# Substitutions in a minibinder against an Xre-family antitoxin

The target, the antitoxin component of an Xre-family toxin-antitoxin system from Bacillota, presents a largely helical site of aliphatic and aromatic side chains mixed with charged ones. A binder must cover the nonpolar surface while leaving polar groups with water or a suitable partner.

Target sequence: MQNFLNIEGLEIEIEAMEKNDTDSSRRMMAYAFKMIREQSGMNRKDFSDWLGIPYRTMQEWELGRRVMPEYVLRLIAYKVLNEKRKRAFDHENS

Starting binder, 66 residues: SEEEIEEEIEYLEFLLKFVQNGLKEIQEAYENAKEDEENRKFLKKIIEIAKEGIEFLKKQIEELEQ

Modelled complex:
Amino acid sequence: MQNFLNIEGLEIEIEAMEKNDTDSSRRMMAYAFKMIREQSGMNRKDFSDWLGIPYRTMQEWELGRRVMPEYVLRLIAYKVLNEKRKRAFDHENS
Amino acid sequence: SEEEIEEEIEYLEFLLKFVQNGLKEIQEAYENAKEDEENRKFLKKIIEIAKEGIEFLKKQIEELEQ
């Protein structure tokens, strides 16, 4: 298994990061970020509004043009997972 | 350039605020998940990573402002 990041309810395949290749790290984080957004069901505009992130930052992260720290990625993944859990709960109670 | 440094500081300050706010939310969720041991373990892991990230961001900002 090549998963570097395994988040409960979200399975994101991230190859091991190269110690000397920041471009590979940016591309891997961009891919993971895009997968997280797609699993949220939101387009870039809605996702950026929901997270409170400037749209330009959202674009740069998904395109791999700017470094996204892993702890930011994990925080965003948690927010998406929590939102999916809340939607499941609200459906049961309506 | 000085302009590029200022833009980087603004970005890092945004990230710092974003992570600090997210940490508060996760800590609250951790306290509210008293009977969900597996979720608490997962949340605690994220809490530790976020705290380390905050310290790293503060150091980066300090270094750029010198």

All structures and binding effects described here are computed, not measured in a laboratory.

The binder meets the target with two helices. Each step modifies the baseline, the best design so far.

Step 1. Phe18→Leu with Gln60→Lys is predicted to weaken binding greatly. In the baseline, binder Phe18 on helix 1 lies against target Ile53, Val72 and Ile76, while binder Gln60 has no stable partner. The variant cannot be placed reliably on the target. Leucine may underfill this hydrophobic patch, although the two substitutions are not separated.

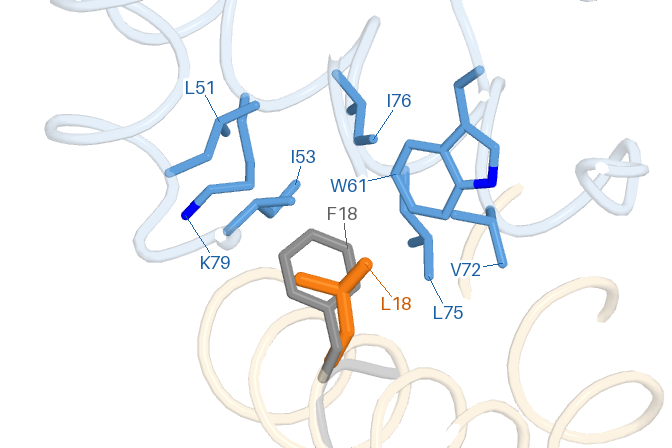
Phe18→Leu near target Ile53, Val72 and Ile76, with the old side chain gray, the new one orange and target residues blue. Dashes in these pictures mark polar contacts in a single prediction; only those that persist from model to model count as bonds in the text.

Step 2. For Leu15→Tyr, the prediction is sharply reduced binding. Binder Leu15, on helix 1, rests against target Trp61 and Pro69, and with tyrosine no dependable complex emerges. The larger, hydroxyl-bearing ring probably does not fit the space that leucine occupies.

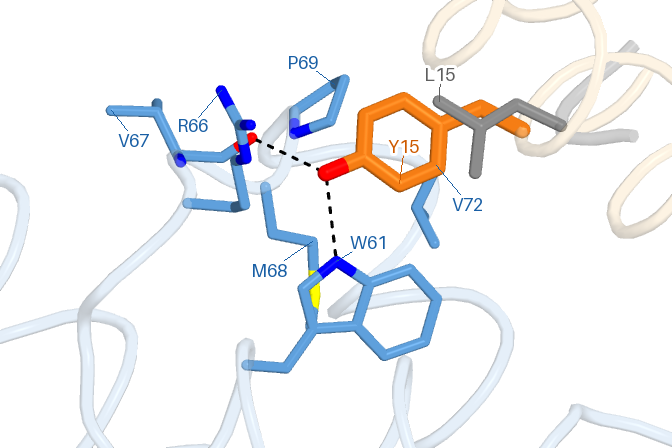
Leu15→Tyr beside target Trp61, Pro69 and Val72.

Step 3. Glu37→Ser makes the modelled binder stickier toward the target and is carried forward. Neither side chain at this loop position holds a target contact. Elsewhere, binder Phe14 gains packing with target Thr57 and Trp61, while binder Glu8 loses its salt bridge to target Arg66 and binder Ile46 leaves target Arg74. These indirect shifts do not clearly explain the gain.

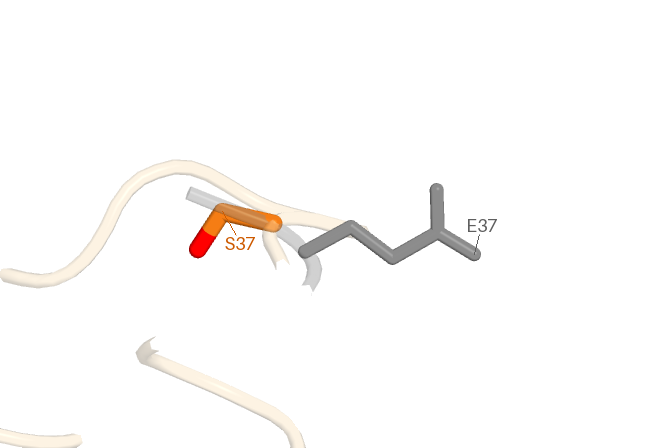
Glu37→Ser, with no target residue near enough to show.

Step 4. With Phe14→Tyr and Ile49→Leu present, the binder's hold is expected to loosen greatly. In the baseline, binder Phe14 covers target Ile53, Pro54, Thr57 and Trp61, and binder Ile49 on helix 2 meets target Tyr71 and Arg74. The variant has no trustworthy placement. Burying a new hydroxyl could be costly, as could moving the aliphatic branch, and either may be responsible.

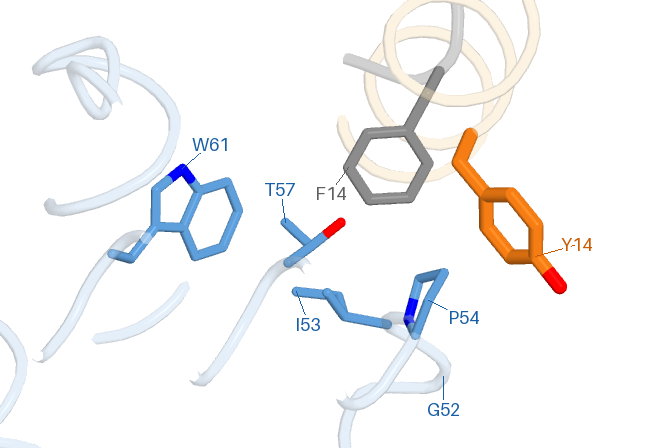
Phe14→Tyr among target Ile53, Pro54, Thr57 and Trp61.

Step 5. If Ile49→Tyr and Gly53→Leu are applied, computed binding falls steeply. Both binder positions face target Tyr71, which the isoleucine presses against and the glycine only grazes. The variant's bound arrangement is uncertain. Two enlarged side chains one helical turn apart plausibly crowd the target ring.

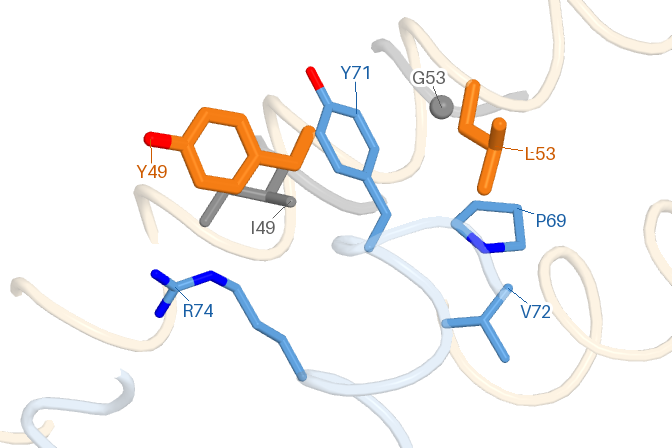
Ile49→Tyr and Gly53→Leu near target Pro69, Tyr71, Val72 and Arg74.

Step 6. The Phe42→Trp, Ile46→Met variant is predicted to bind about as well as the baseline and is not retained. On helix 2, tryptophan keeps the phenylalanine's contacts with target Glu8 and Tyr78. Methionine reaches target Arg74 and Leu75, whereas isoleucine meets target Tyr78. Losses elsewhere, including the hydrogen bond from binder Asn39 to target Arg85, may offset any benefit.

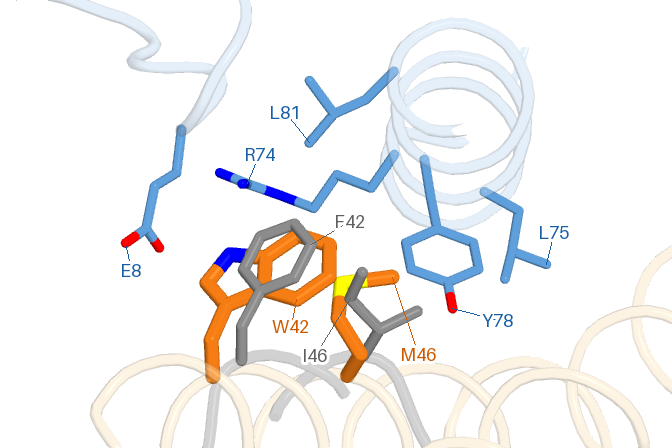
Phe42→Trp and Ile46→Met with target Glu8, Arg74, Leu75 and Tyr78.

Step 7. For Leu15→Ile with Ile26→Pro, predicted binding holds steady, and the baseline stays. Binder Ile15 keeps target Trp61 and exchanges target Pro69 for Val72. Binder Pro26 keeps target Tyr78 but not Leu75, and the salt bridge from binder Glu25 to target Lys79 disappears. Position 15 seems to accept a leucine-sized substitute. The contacts do not explain the tolerance of proline, which usually disrupts helices.

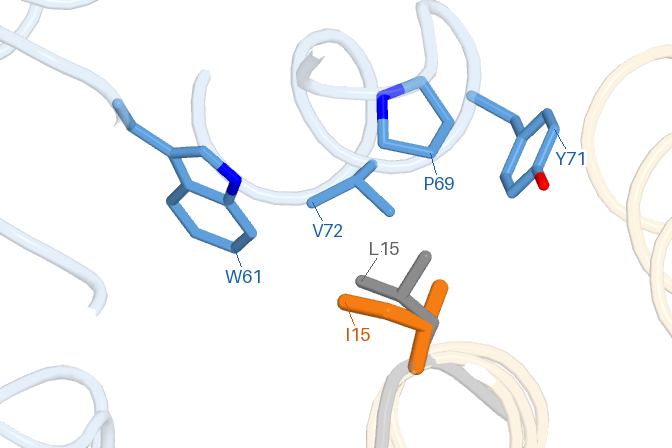
Leu15→Ile beside target Trp61, Pro69 and Val72.

Step 8. Ile26→Val with Ile46→Met is predicted to enhance binding, and both enter the baseline. Binder Val26 stays on target Tyr78 and gives up target Leu75, as binder Phe18 also gives up that leucine. Binder Met46 again leaves target Tyr78 for Arg74 and Leu75. The shorter valine may complement the long, flexible methionine on the other helix. Methionine brings no net gain in step 6 and valine is never tested alone, so the credit belongs to the pair.

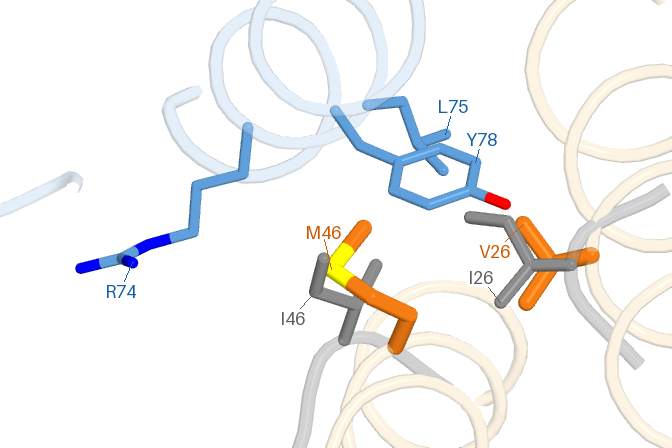
Ile26→Val and Ile46→Met around target Arg74, Leu75 and Tyr78.

Step 9. Gly53→Ile renders the binder far less sticky in the prediction. The glycine's glancing contact with target Tyr71 gives way to a complex that cannot be modelled with confidence. This single substitution suggests that helix 2 passes too close to the target here to admit a branched side chain, which could also account for step 5.

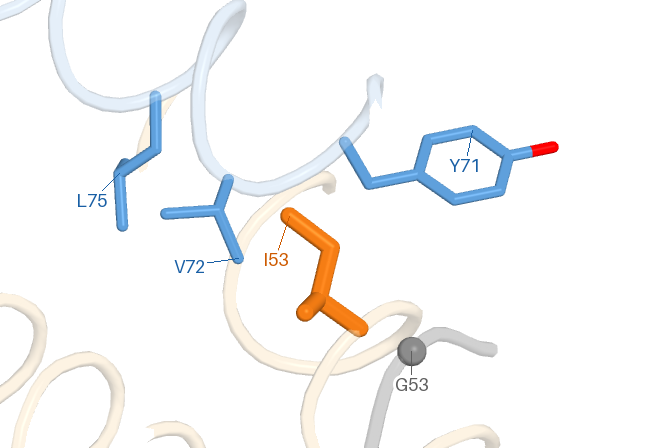
Gly53→Ile near target Tyr71, Val72 and Leu75.

Step 10. Provided Gly22→Met and Phe56→Asp are present, the binder's hold is expected to tighten, and both are kept. Binder Gly22 has no lasting contact, whereas methionine extends from helix 1 to target Leu75, Tyr78 and Lys79. Binder Phe56 only brushes target Tyr71, whereas aspartate packs against it and forms a hydrogen bond. Binder Phe42 also gains target Leu81, binder Ala50 gains target Leu75, and binder Met46 shifts from target Leu75 to Tyr78. Filling a nonpolar gap and pairing with the tyrosine are both plausible benefits, but their shares are unknown.

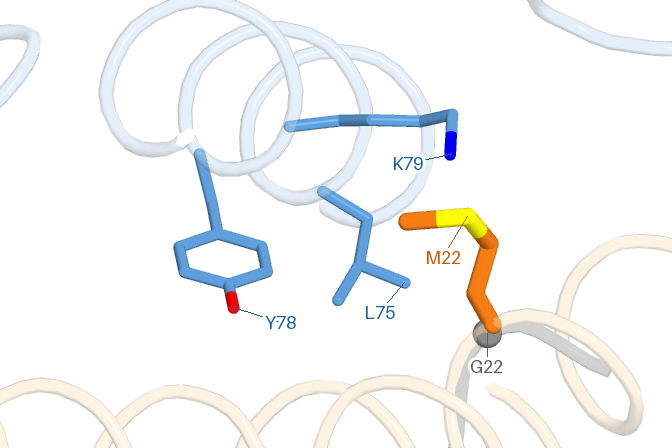
Gly22→Met with target Leu75, Tyr78 and Lys79.

Step 11. If Asn39→Leu is applied, computed binding stays flat, and asparagine is retained. Binder Asn39, on helix 2, hydrogen-bonds to target Arg85, which leucine scarcely reaches. The bond appears to contribute little, perhaps because water serves the arginine equally well.

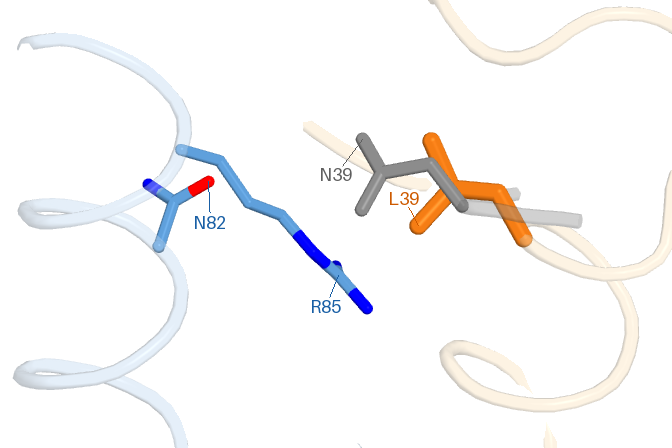
Asn39→Leu near target Asn82 and Arg85.

Step 12. The Glu13→Gln, Asn21→Asp variant is about equal to the baseline in predicted binding and is set aside. Neither helix 1 position engages the target consistently, before or after. Binder Met46 picks up target Arg74 and Leu75, while binder Phe42 loses target Leu81. Moving a negative charge between these noncontacting positions seems to matter little.

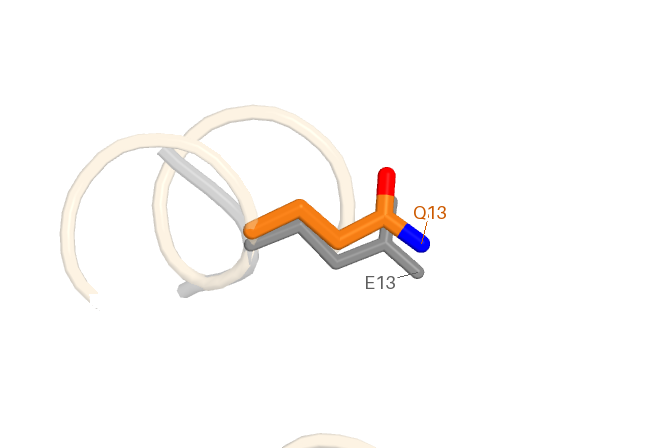
Glu13→Gln, with no target residue within drawing range.

Step 13. Glu10→Lys with Phe14→His leaves predicted binding essentially unchanged and is not adopted. Binder position 10 stays out of steady contact. Of the phenylalanine's partners, histidine keeps only target Pro54. However, binder Tyr11 gains packing with target Thr57 and Trp61 while losing its hydrogen bond to the target Val67 backbone, and binder Glu8 regains its salt bridge with target Arg66. This rearrangement may compensate for the smaller, more polar ring.

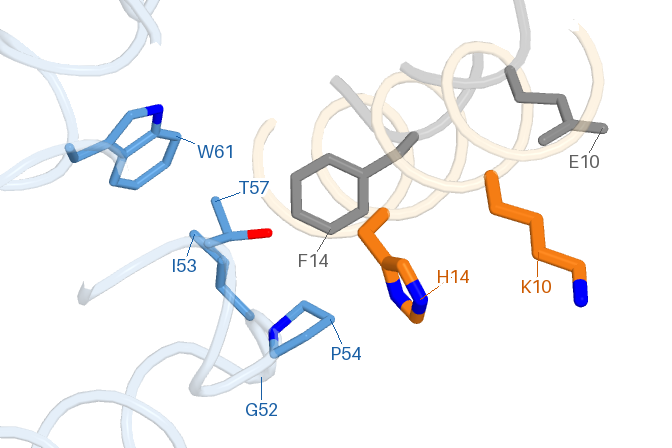
Phe14→His and Glu10→Lys with target Ile53, Pro54, Thr57 and Trp61.

Step 14. For Phe42→Gln with Leu43→Phe, the prediction is no appreciable effect, so the baseline stands. Binder Gln42 keeps target Tyr78, loses target Leu81 and hydrogen-bonds to target Arg85, which binder Asn39 releases. Binder position 43 moves from target Tyr78 to Asn82. This part of helix 2 apparently can trade nonpolar contacts for polar ones at little cost.

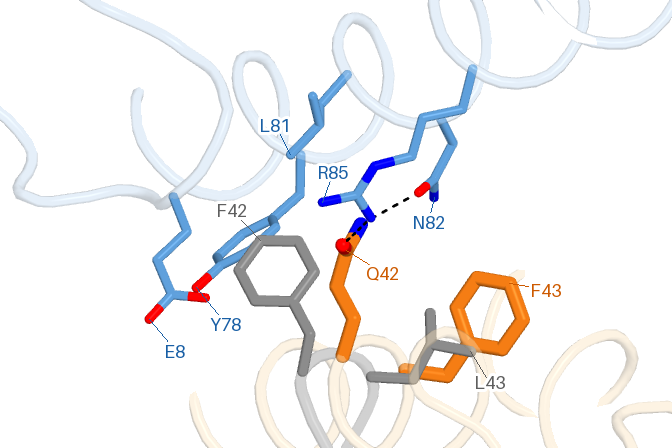
Phe42→Gln and Leu43→Phe near target Tyr78, Leu81, Asn82 and Arg85.

Step 15. Leu43→Met leaves the modelled binder about as sticky as before and is not carried forward. Both side chains lie against target Tyr78, and their similar size and hydrophobicity probably make them interchangeable here.

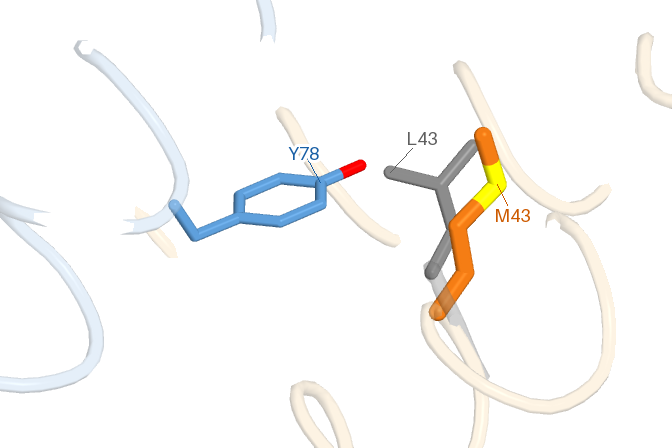
Leu43→Met beside target Tyr78.

Step 16. With Gly53→Asp present, the binder's hold is expected to loosen greatly. Aspartate contacts target Tyr71 more fully than glycine does, but binder Val19 loses that ring, and binder Val26 and Leu43 lose target Tyr78. New contacts, such as binder Ile49 with target Leu75, do not compensate. As with isoleucine, the added bulk probably displaces the binder, and a partly buried charge may add to the cost.

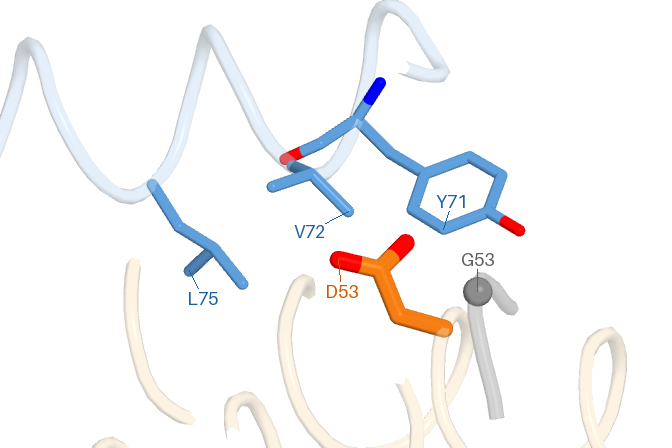
Gly53→Asp near target Tyr71, Val72 and Leu75.

Step 17. If Val26→Thr and Leu57→Phe are applied, computed binding goes down. The more polar threonine lacks valine's contact with target Tyr78. On helix 2, phenylalanine meets target Pro69 and Val72 in place of Tyr71. Target Tyr71 gains binder Glu52 but loses its packing with binder Val19 and its hydrogen bond with binder Asp56. Disturbance around either target tyrosine could explain the decline.

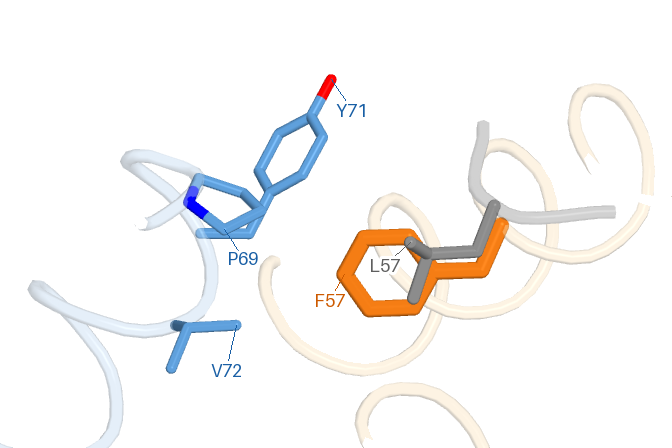
Leu57→Phe with target Pro69, Tyr71 and Val72.

The best design is the baseline from step 10, carrying Gly22→Met, Ile26→Val, Glu37→Ser, Ile46→Met and Phe56→Asp. It is predicted to bind far better than the starting design, and its interface is modelled with confidence.

Final sequence: SEEEIEEEIEYLEFLLKFVQNMLKEVQEAYENAKEDSENRKFLKKMIEIAKEGIEDLKKQIEELEQ

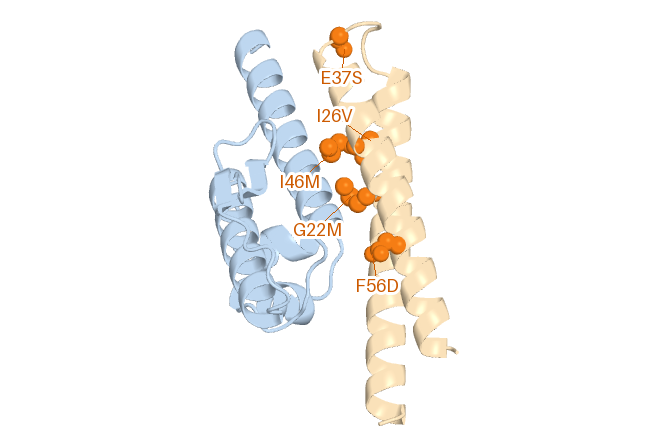
The final complex, with the target pale blue, the binder pale orange and side chains that differ from the start as orange spheres.

The predictions favor a hydrophobic face on helix 1 with polar contacts at its ends. Binder Phe14, Leu15 and Phe18 together cover target Ile53, Trp61, Pro69, Val72 and Ile76, and binder Val19, Met22 and Val26 continue across target Tyr71, Leu75 and Tyr78. At the ends, binder Tyr11 hydrogen-bonds to target Trp61 and the Val67 backbone, and binder Glu25 pairs with target Lys79. On helix 2, they favor Met46 beside target Tyr78, and binder Ile49, Gly53, Leu57 and a hydrogen-bonding Asp56 around target Tyr71. The gains come from binder Val26 with Met46, from Met22 with Asp56, and from the loop residue Ser37, whose role is unexplained. Binder positions 39, 42 and 43 tolerate varied chemistry.

The clearest things to avoid are replacing binder Gly53 and placing a ring as large as tyrosine at position 15, where a medium aliphatic side chain suits. Binder Leu18, Tyr14, Leu49, Tyr49, Thr26 and Phe57 also occur in designs predicted to bind more weakly, but only alongside a second substitution, so the evidence against each is less direct.